The binder covers a mostly helical surface of a HEAT repeat domain-containing protein from Pseudomonadota. This surface takes in the start of the chain, a short loop, and a run of hydrophobic side chains on the helices that follow. The binder is a nanobody (VHH), numbered sequentially along its chain rather than by an antibody scheme.

Target sequence: MSTLGEILDQLHDRAQVYQILAESGDLVLMSRLDQIAVETEADVREIALGAVRAFTASADAEAWVRLIGRIQDSQSPAGACLGEMITWSMKQ

Starting nanobody: QVQLQESGGGSVQPGGSLTLSCAASGYTDGIIAIGWFRQAPGKENEGVAAIVIEIDRPTYADSVKGRFTISRDNAKDTVYLRMNSLKPEDTAIYYCASARWDSSRRNVGGYWGQGTQVTVSS

Every structure and outcome here is a computer prediction, with no binding measurement behind it. Each mutant is built from the incumbent, the best design so far, and compared with it.

What happens when the nanobody takes S98Y and R106V? Both lie in CDR3, where Ser98 grazes the target's Ile68 and Arg106 rests against its Gln10.

Result: The mutant is predicted to bind far worse, with no reliable placement on the target. Tyrosine may crowd a small site, or valine may fall short of Gln10, but the two effects cannot be separated.

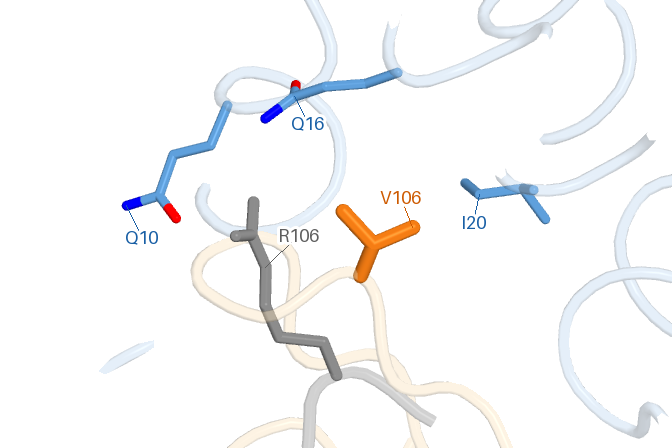
R106V with the target's Gln10, Gln16 and Ile20; close-ups show the old side chain in gray, the new one in orange and target residues in blue. In every panel, a dashed line is a polar contact in that particular model; the text goes by what most predictions agree on, which may be fewer bonds.

How does S98K fare alongside N107Q? Ser98 brushes the target's Ile68, while Asn107, also in CDR3, lies against Pro77 and hydrogen-bonds to the backbone of Ala78.

Result: This pair is predicted to bind worse, and its pose is uncertain. Lysine would bring charge near a hydrophobic residue, and glutamine's extra carbon could misplace the hydrogen-bonding amide.

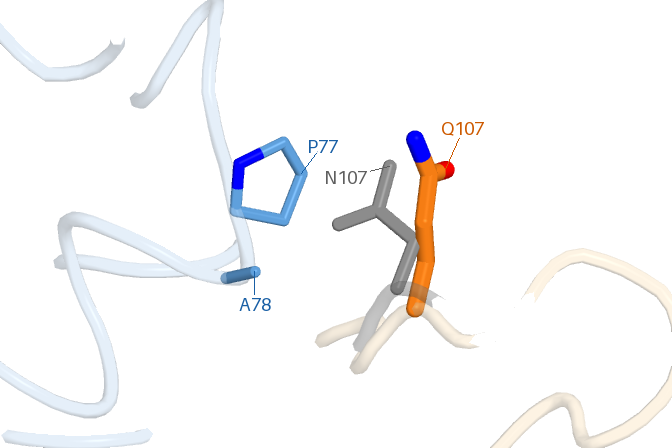
N107Q beside the target's Pro77 and Ala78.

What does R57Y do in CDR2? Arg57 hydrogen-bonds to the target's backbone at Thr56, Ala57 and Ala59, and contacts Ala57 and Ser58.

Result: Predicted binding is far worse, and no trustworthy complex emerges. Arginine can donate hydrogen bonds to several backbone carbonyls where a helix ends, which tyrosine's lone hydroxyl probably cannot match.

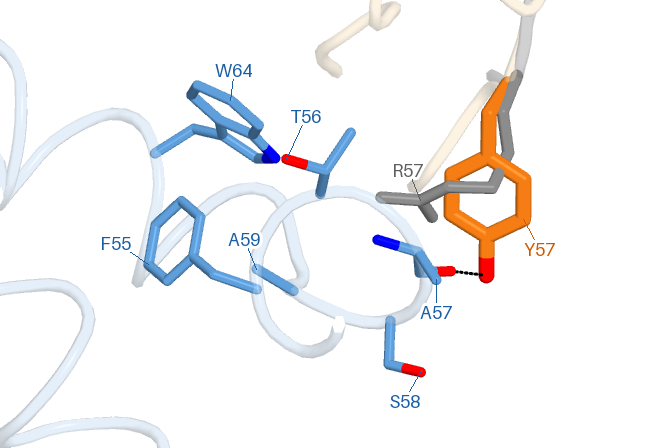
R57Y at the target's Phe55 to Ala59 stretch, with Trp64.

What about two leucines, E54L and S98L? Glu54 in CDR2 lies against the target's Ser2 and Leu4, hydrogen-bonding to Ser2 and the Leu4 backbone. Ser98 lightly touches Ile68.

Result: The mutant is predicted to bind worse and cannot be placed with confidence. Leucine cannot make Glu54's side-chain hydrogen bonds. However, every enlargement of Ser98 so far has also come with a setback, so either mutation could be responsible.

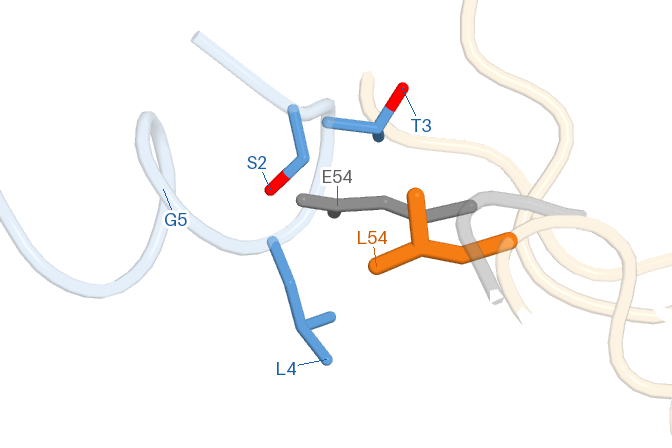
E54L near the target's Ser2, Thr3, Leu4 and Gly5.

How does E54D compare? It shortens the acidic side chain that bonds to the target's Ser2 and Leu4.

Result: It is predicted to bind about as well, so the incumbent keeps Glu54. Asp54 contacts Ser2 and hydrogen-bonds to the backbone of Thr3 and Leu4. Either acid seems able to cap the exposed backbone NH groups at the start of this helix.

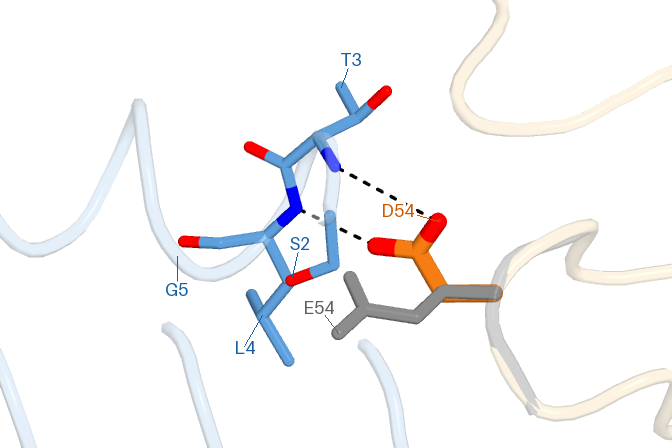
E54D with the target's Ser2 to Gly5 segment.

What follows from T59F with G110S? Thr59 in CDR2 sits against the target's Asp60 and Ala61 and bonds to the Ala61 backbone. Gly110 in CDR3 hydrogen-bonds through its own backbone to Gln72.

Result: The prediction is for far worse binding, without a dependable pose. Both positions gain bulk close to the target, and crowding at either could explain it.

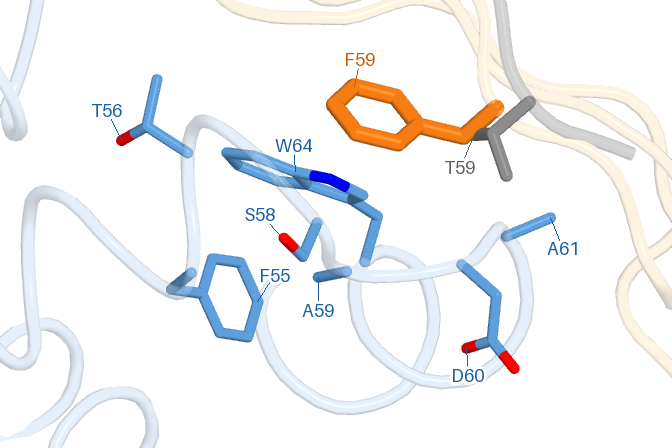
T59F among target residues including Asp60, Ala61 and Trp64.

What is the effect of G30N and R105L? Gly30 in CDR1 only skims the target's Thr3, and Arg105 in CDR3 has no consistent partner.

Result: The mutant is predicted to bind better and becomes the incumbent, carrying both mutations forward. Asn30 makes no lasting contact and Leu105 just reaches Ala78, but the pose shifts. The nanobody's Ala99 now meets Trp64 and Ile68, and its Trp101 meets Trp64. The Ile32 contact with Thr3, the Trp101 contact with Ile7 and the Glu54 bond to Ser2 disappear. The gain may come from CDR3 settling against hydrophobic residues, though neither mutation can be credited alone.

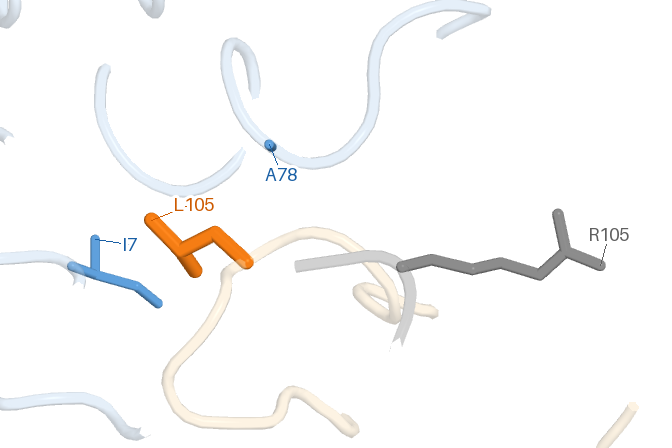
R105L in overlaid structures, with the target's Ile7 and Ala78.

How do A97V and V108F play out in CDR3? Ala97 rests on the target's Ile68, and Val108 nestles among Ile71, Pro77, Ala78 and Cys81.

Result: They are predicted to bind worse together. Val97 keeps Ile68, while Phe108 keeps Ala78 and Cys81 but trades Ile71 and Pro77 for Ile7. As the pose moves, the nanobody's Ala99 loses Trp64, and Trp101 leaves Trp64 and Leu67 for Ile7 and Gln10. The added bulk may push the loop out of its seat.

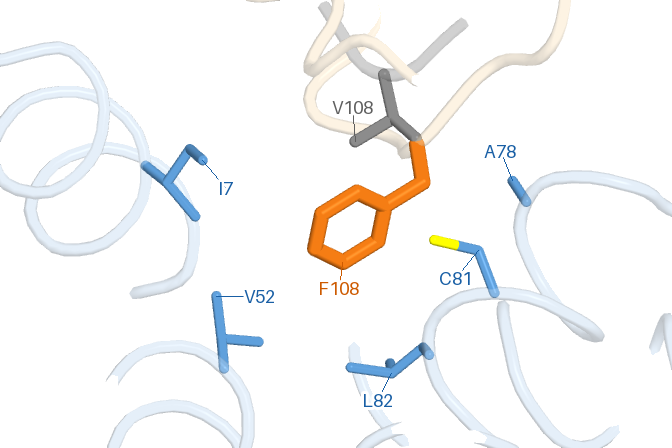
V108F in overlaid structures, with the target's Ile7, Val52, Ala78, Cys81 and Leu82.

What comes of R57L with S103D? In the incumbent, Arg57 bonds to the target's backbone at Ala57 and Ala59 and touches Ser58. Ser103 in CDR3 grazes Ile7.

Result: This mutant is predicted to bind far worse, and its position on the target is unresolved. Leucine's lack of side-chain hydrogen bond donors is a plausible cause, although the new charge at 103 may contribute.

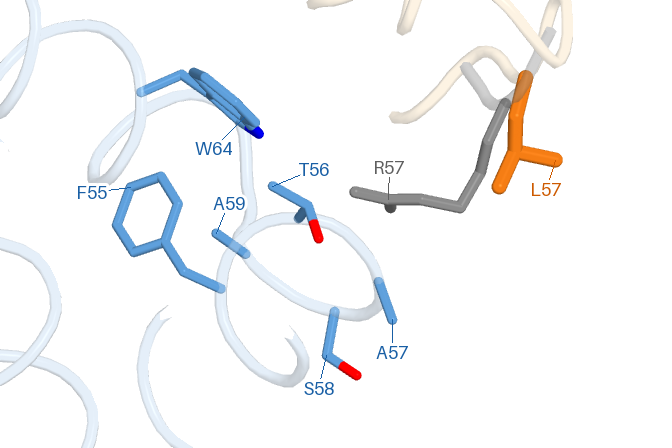
R57L overlaid near the target's Thr56, Ala57, Ser58 and Ala59.

What does V108D do by itself? Val108 contacts the target's Ile71, Pro77, Ala78 and Cys81.

Result: Binding is predicted to be far worse, with no credible pose. Aspartate is close to valine in size, so the likely problem is burying a charge in a nonpolar patch.

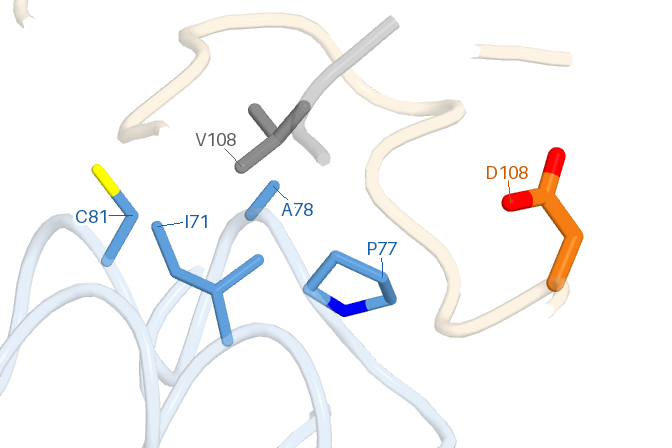
V108D overlaid with the target's Ile71, Pro77, Ala78 and Cys81.

And G110R? Gly110 now lies in light contact with the target's Ile68, Ile71 and Gln72.

Result: The mutant is predicted to bind far worse and finds no definite placement. Glycine probably lets the backbone pass close to this helix, or bend in a way that other residues resist. Either reading also fits the earlier mutant containing G110S.

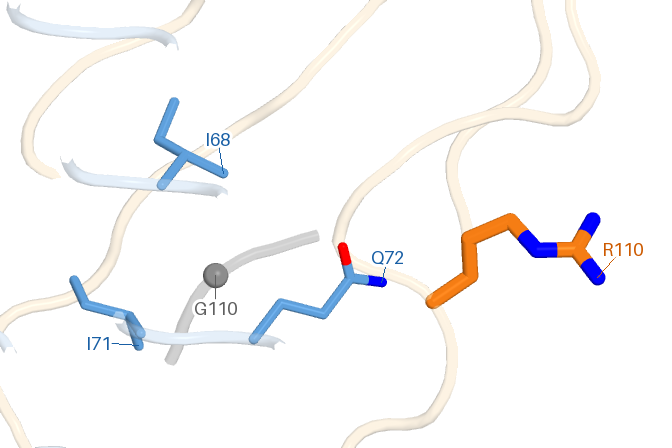
G110R overlaid beside the target's Ile68, Ile71 and Gln72.

How do the aromatics L105F and V108Y fare? Leu105 brushes the target's Ala78, and Val108 occupies the patch formed by Ile71, Pro77, Ala78 and Cys81.

Result: Far worse binding is predicted, and the modelled complex is unreliable. As with Phe108, a ring may be too large for the patch, though Phe105 could share the blame.

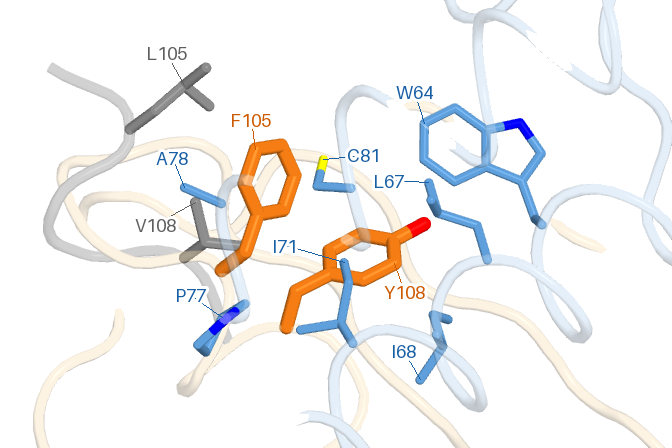
V108Y and L105F overlaid with target residues including Ile71, Pro77, Ala78 and Cys81.

What happens with T59L and S103T? Thr59 lies against the target's Asp60 and Ala61, while Ser103 skims Ile7.

Result: The pair is predicted to bind far worse, with no convincing pose. Like phenylalanine, leucine makes position 59 larger and removes its hydroxyl, which may suit this loop poorly. Neither has been tested alone.

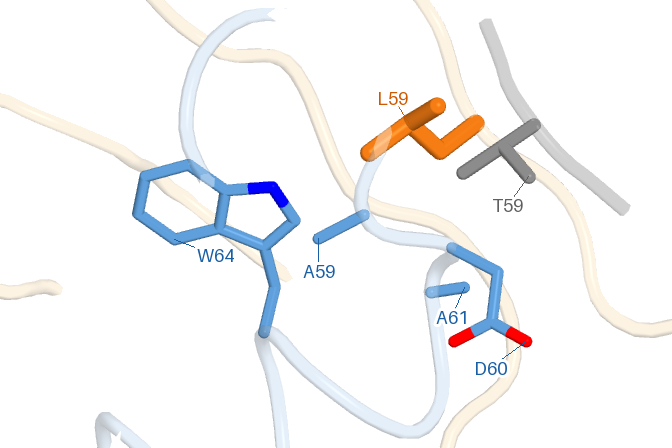
T59L near the target's Ala59, Asp60, Ala61 and Trp64.

What about R57V on its own? Arg57 reaches the target's Ser58 and the backbone of Ala57 and Ala59.

Result: It is predicted to bind far worse, and the pose is again in doubt. Tyrosine, leucine and valine differ in size, yet all lack arginine's charged, multi-donor tip, which appears to be what this site needs.

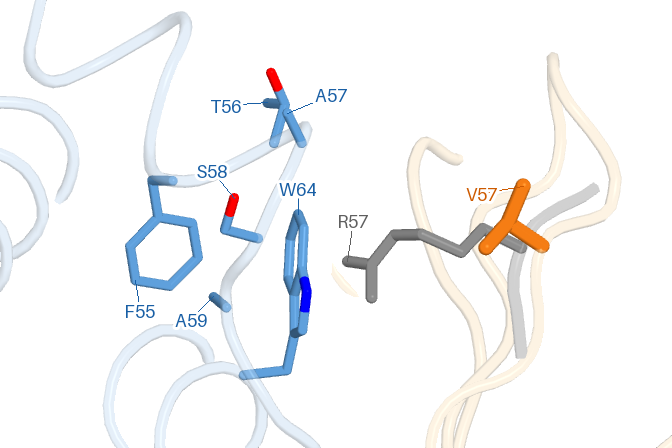
R57V overlaid on the target's Phe55 to Ala59 stretch, with Trp64.

What do S103G and G109F do together? In CDR3, Ser103 has a faint contact with the target's Ile7, and Gly109 has one with Ile71.

Result: The mutant is predicted to bind far worse and lacks a well-defined pose. There may be no room for a ring at 109, or glycine at 103 may loosen the loop.

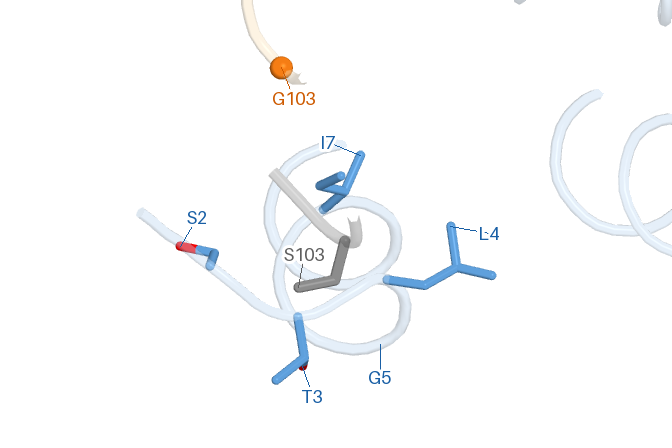
S103G overlaid with the target's Ser2 to Gly5 segment and Ile7.

How does A99L fare with S104Y? Both are in CDR3, where Ala99 rests on the target's Trp64 and Ile68, and Ser104 has no regular contact.

Result: This mutant is predicted to bind better, and both mutations pass into the new incumbent. Leu99 keeps the same partners, while Tyr104 grazes Gln10. The nanobody's Ile32 exchanges Trp64 for Leu4, Trp101 exchanges Trp64 and Leu67 for Ile7, and Glu54 regains its bond to Ser2. Leucine may fill the hydrophobic space more fully than alanine, but its share of the gain is not isolated.

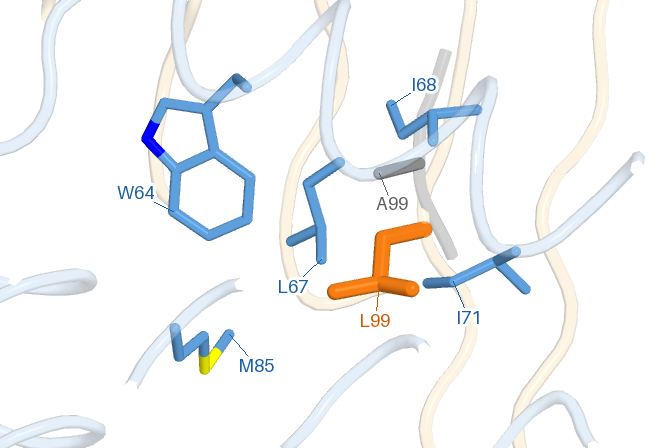
A99L with the target's Trp64, Leu67, Ile68, Ile71 and Met85.

What is the effect of S103R and G109I? Ser103 now contacts the target's Glu6 and bonds through its backbone to Gln10. Gly109 still brushes Ile71.

Result: The prediction is far worse binding, with no secure placement. Arginine could in principle pair with Glu6, but no benefit shows. Isoleucine may crowd position 109, as phenylalanine may have, although both mutants also alter Ser103.

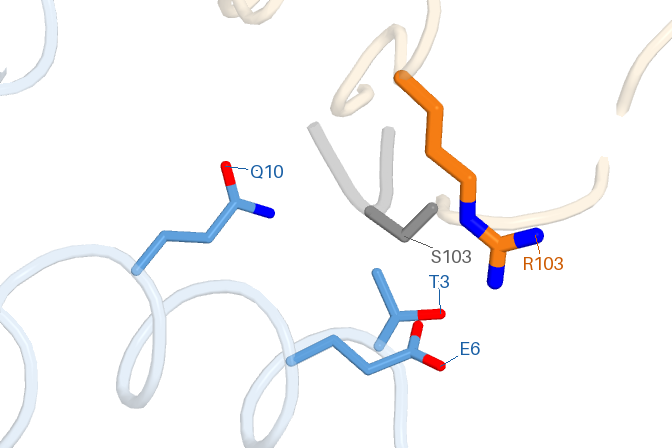
S103R overlaid near the target's Thr3, Glu6 and Gln10.

What happens when E54D accompanies V108P? Glu54 contacts and hydrogen-bonds to the target's Ser2, Thr3 and Leu4, and Val108 remains against Ile71, Pro77, Ala78 and Cys81.

Result: The mutant is predicted to bind far worse, and its pose cannot be trusted. E54D was neutral in the starting design, so suspicion falls on proline, which restricts the backbone and could reshape CDR3.

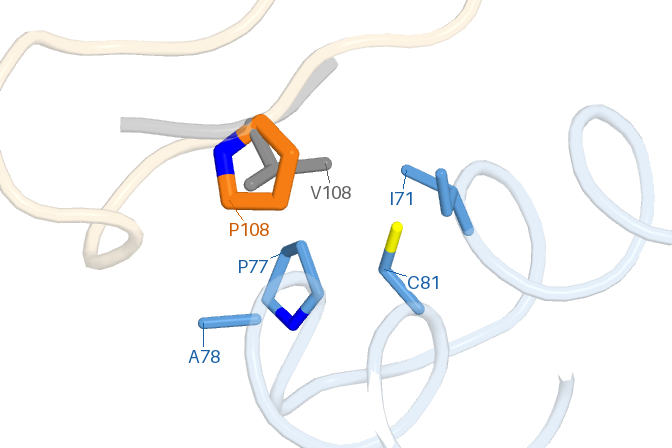
V108P with the target's Ile71, Pro77, Ala78 and Cys81.

What does D102S do? Asp102 in CDR3 makes only glancing contact with the target's Thr3 and Ile7.

Result: The mutant is predicted to bind better and becomes the incumbent. Ser102 merely grazes Ile7, so its own contacts do not explain the gain. Removing a negative charge near an acidic target may help, or the loop may settle differently.

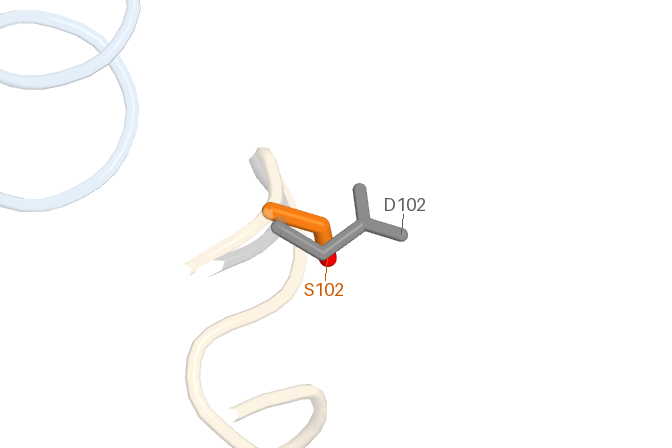
D102S, with no target residue near enough to be drawn.

The best design overall carries G30N, A99L, D102S, S104Y and R105L. It is predicted to bind far better than the starting nanobody, with a confidently modelled interface.

Final nanobody: QVQLQESGGGSVQPGGSLTLSCAASGYTDNIIAIGWFRQAPGKENEGVAAIVIEIDRPTYADSVKGRFTISRDNAKDTVYLRMNSLKPEDTAIYYCASLRWSSYLRNVGGYWGQGTQVTVSS

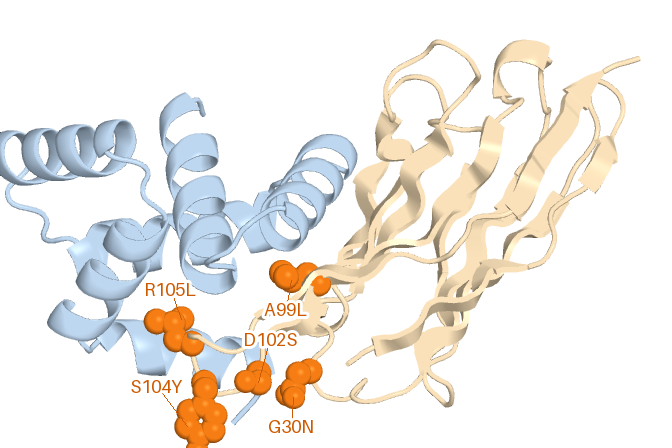
The whole final complex, with the target in pale blue, the nanobody in pale orange and side chains that differ from the start as orange spheres.

What, then, does this target want from a binder? The predictions favor a CDR3 that spreads nonpolar side chains over its helices. In the final model, the nanobody's Trp101 contacts the target's Ile7, Val52, Cys81, Leu82 and Met85, and Leu105 reaches Gln10, Leu11, Gln16 and Ile20. Leu99 joins the nanobody's Ala33, Ala50 and Val52 around the target's Trp64. Position 108 appears to need a compact hydrophobe such as valine against Pro77, Ala78 and Cys81.

Polar groups complete the modelled interface. The predictions favor arginine at nanobody position 57 for the target backbone from Thr56 to Ala59, an acid at 54 for the start of the first helix, and glycine at 110 beside Gln72. The nanobody's Arg106 forms a salt bridge with Glu23, and serine is preferred to aspartate at 102.

The clearest things to avoid are replacing Arg57 with a hydrophobic or aromatic residue, placing aspartate at 108 and placing arginine at 110. On weaker evidence from paired mutations, the predictions also disfavor rings or proline at 108, added bulk at 59, 98 or 109, and substitutions of Ser103.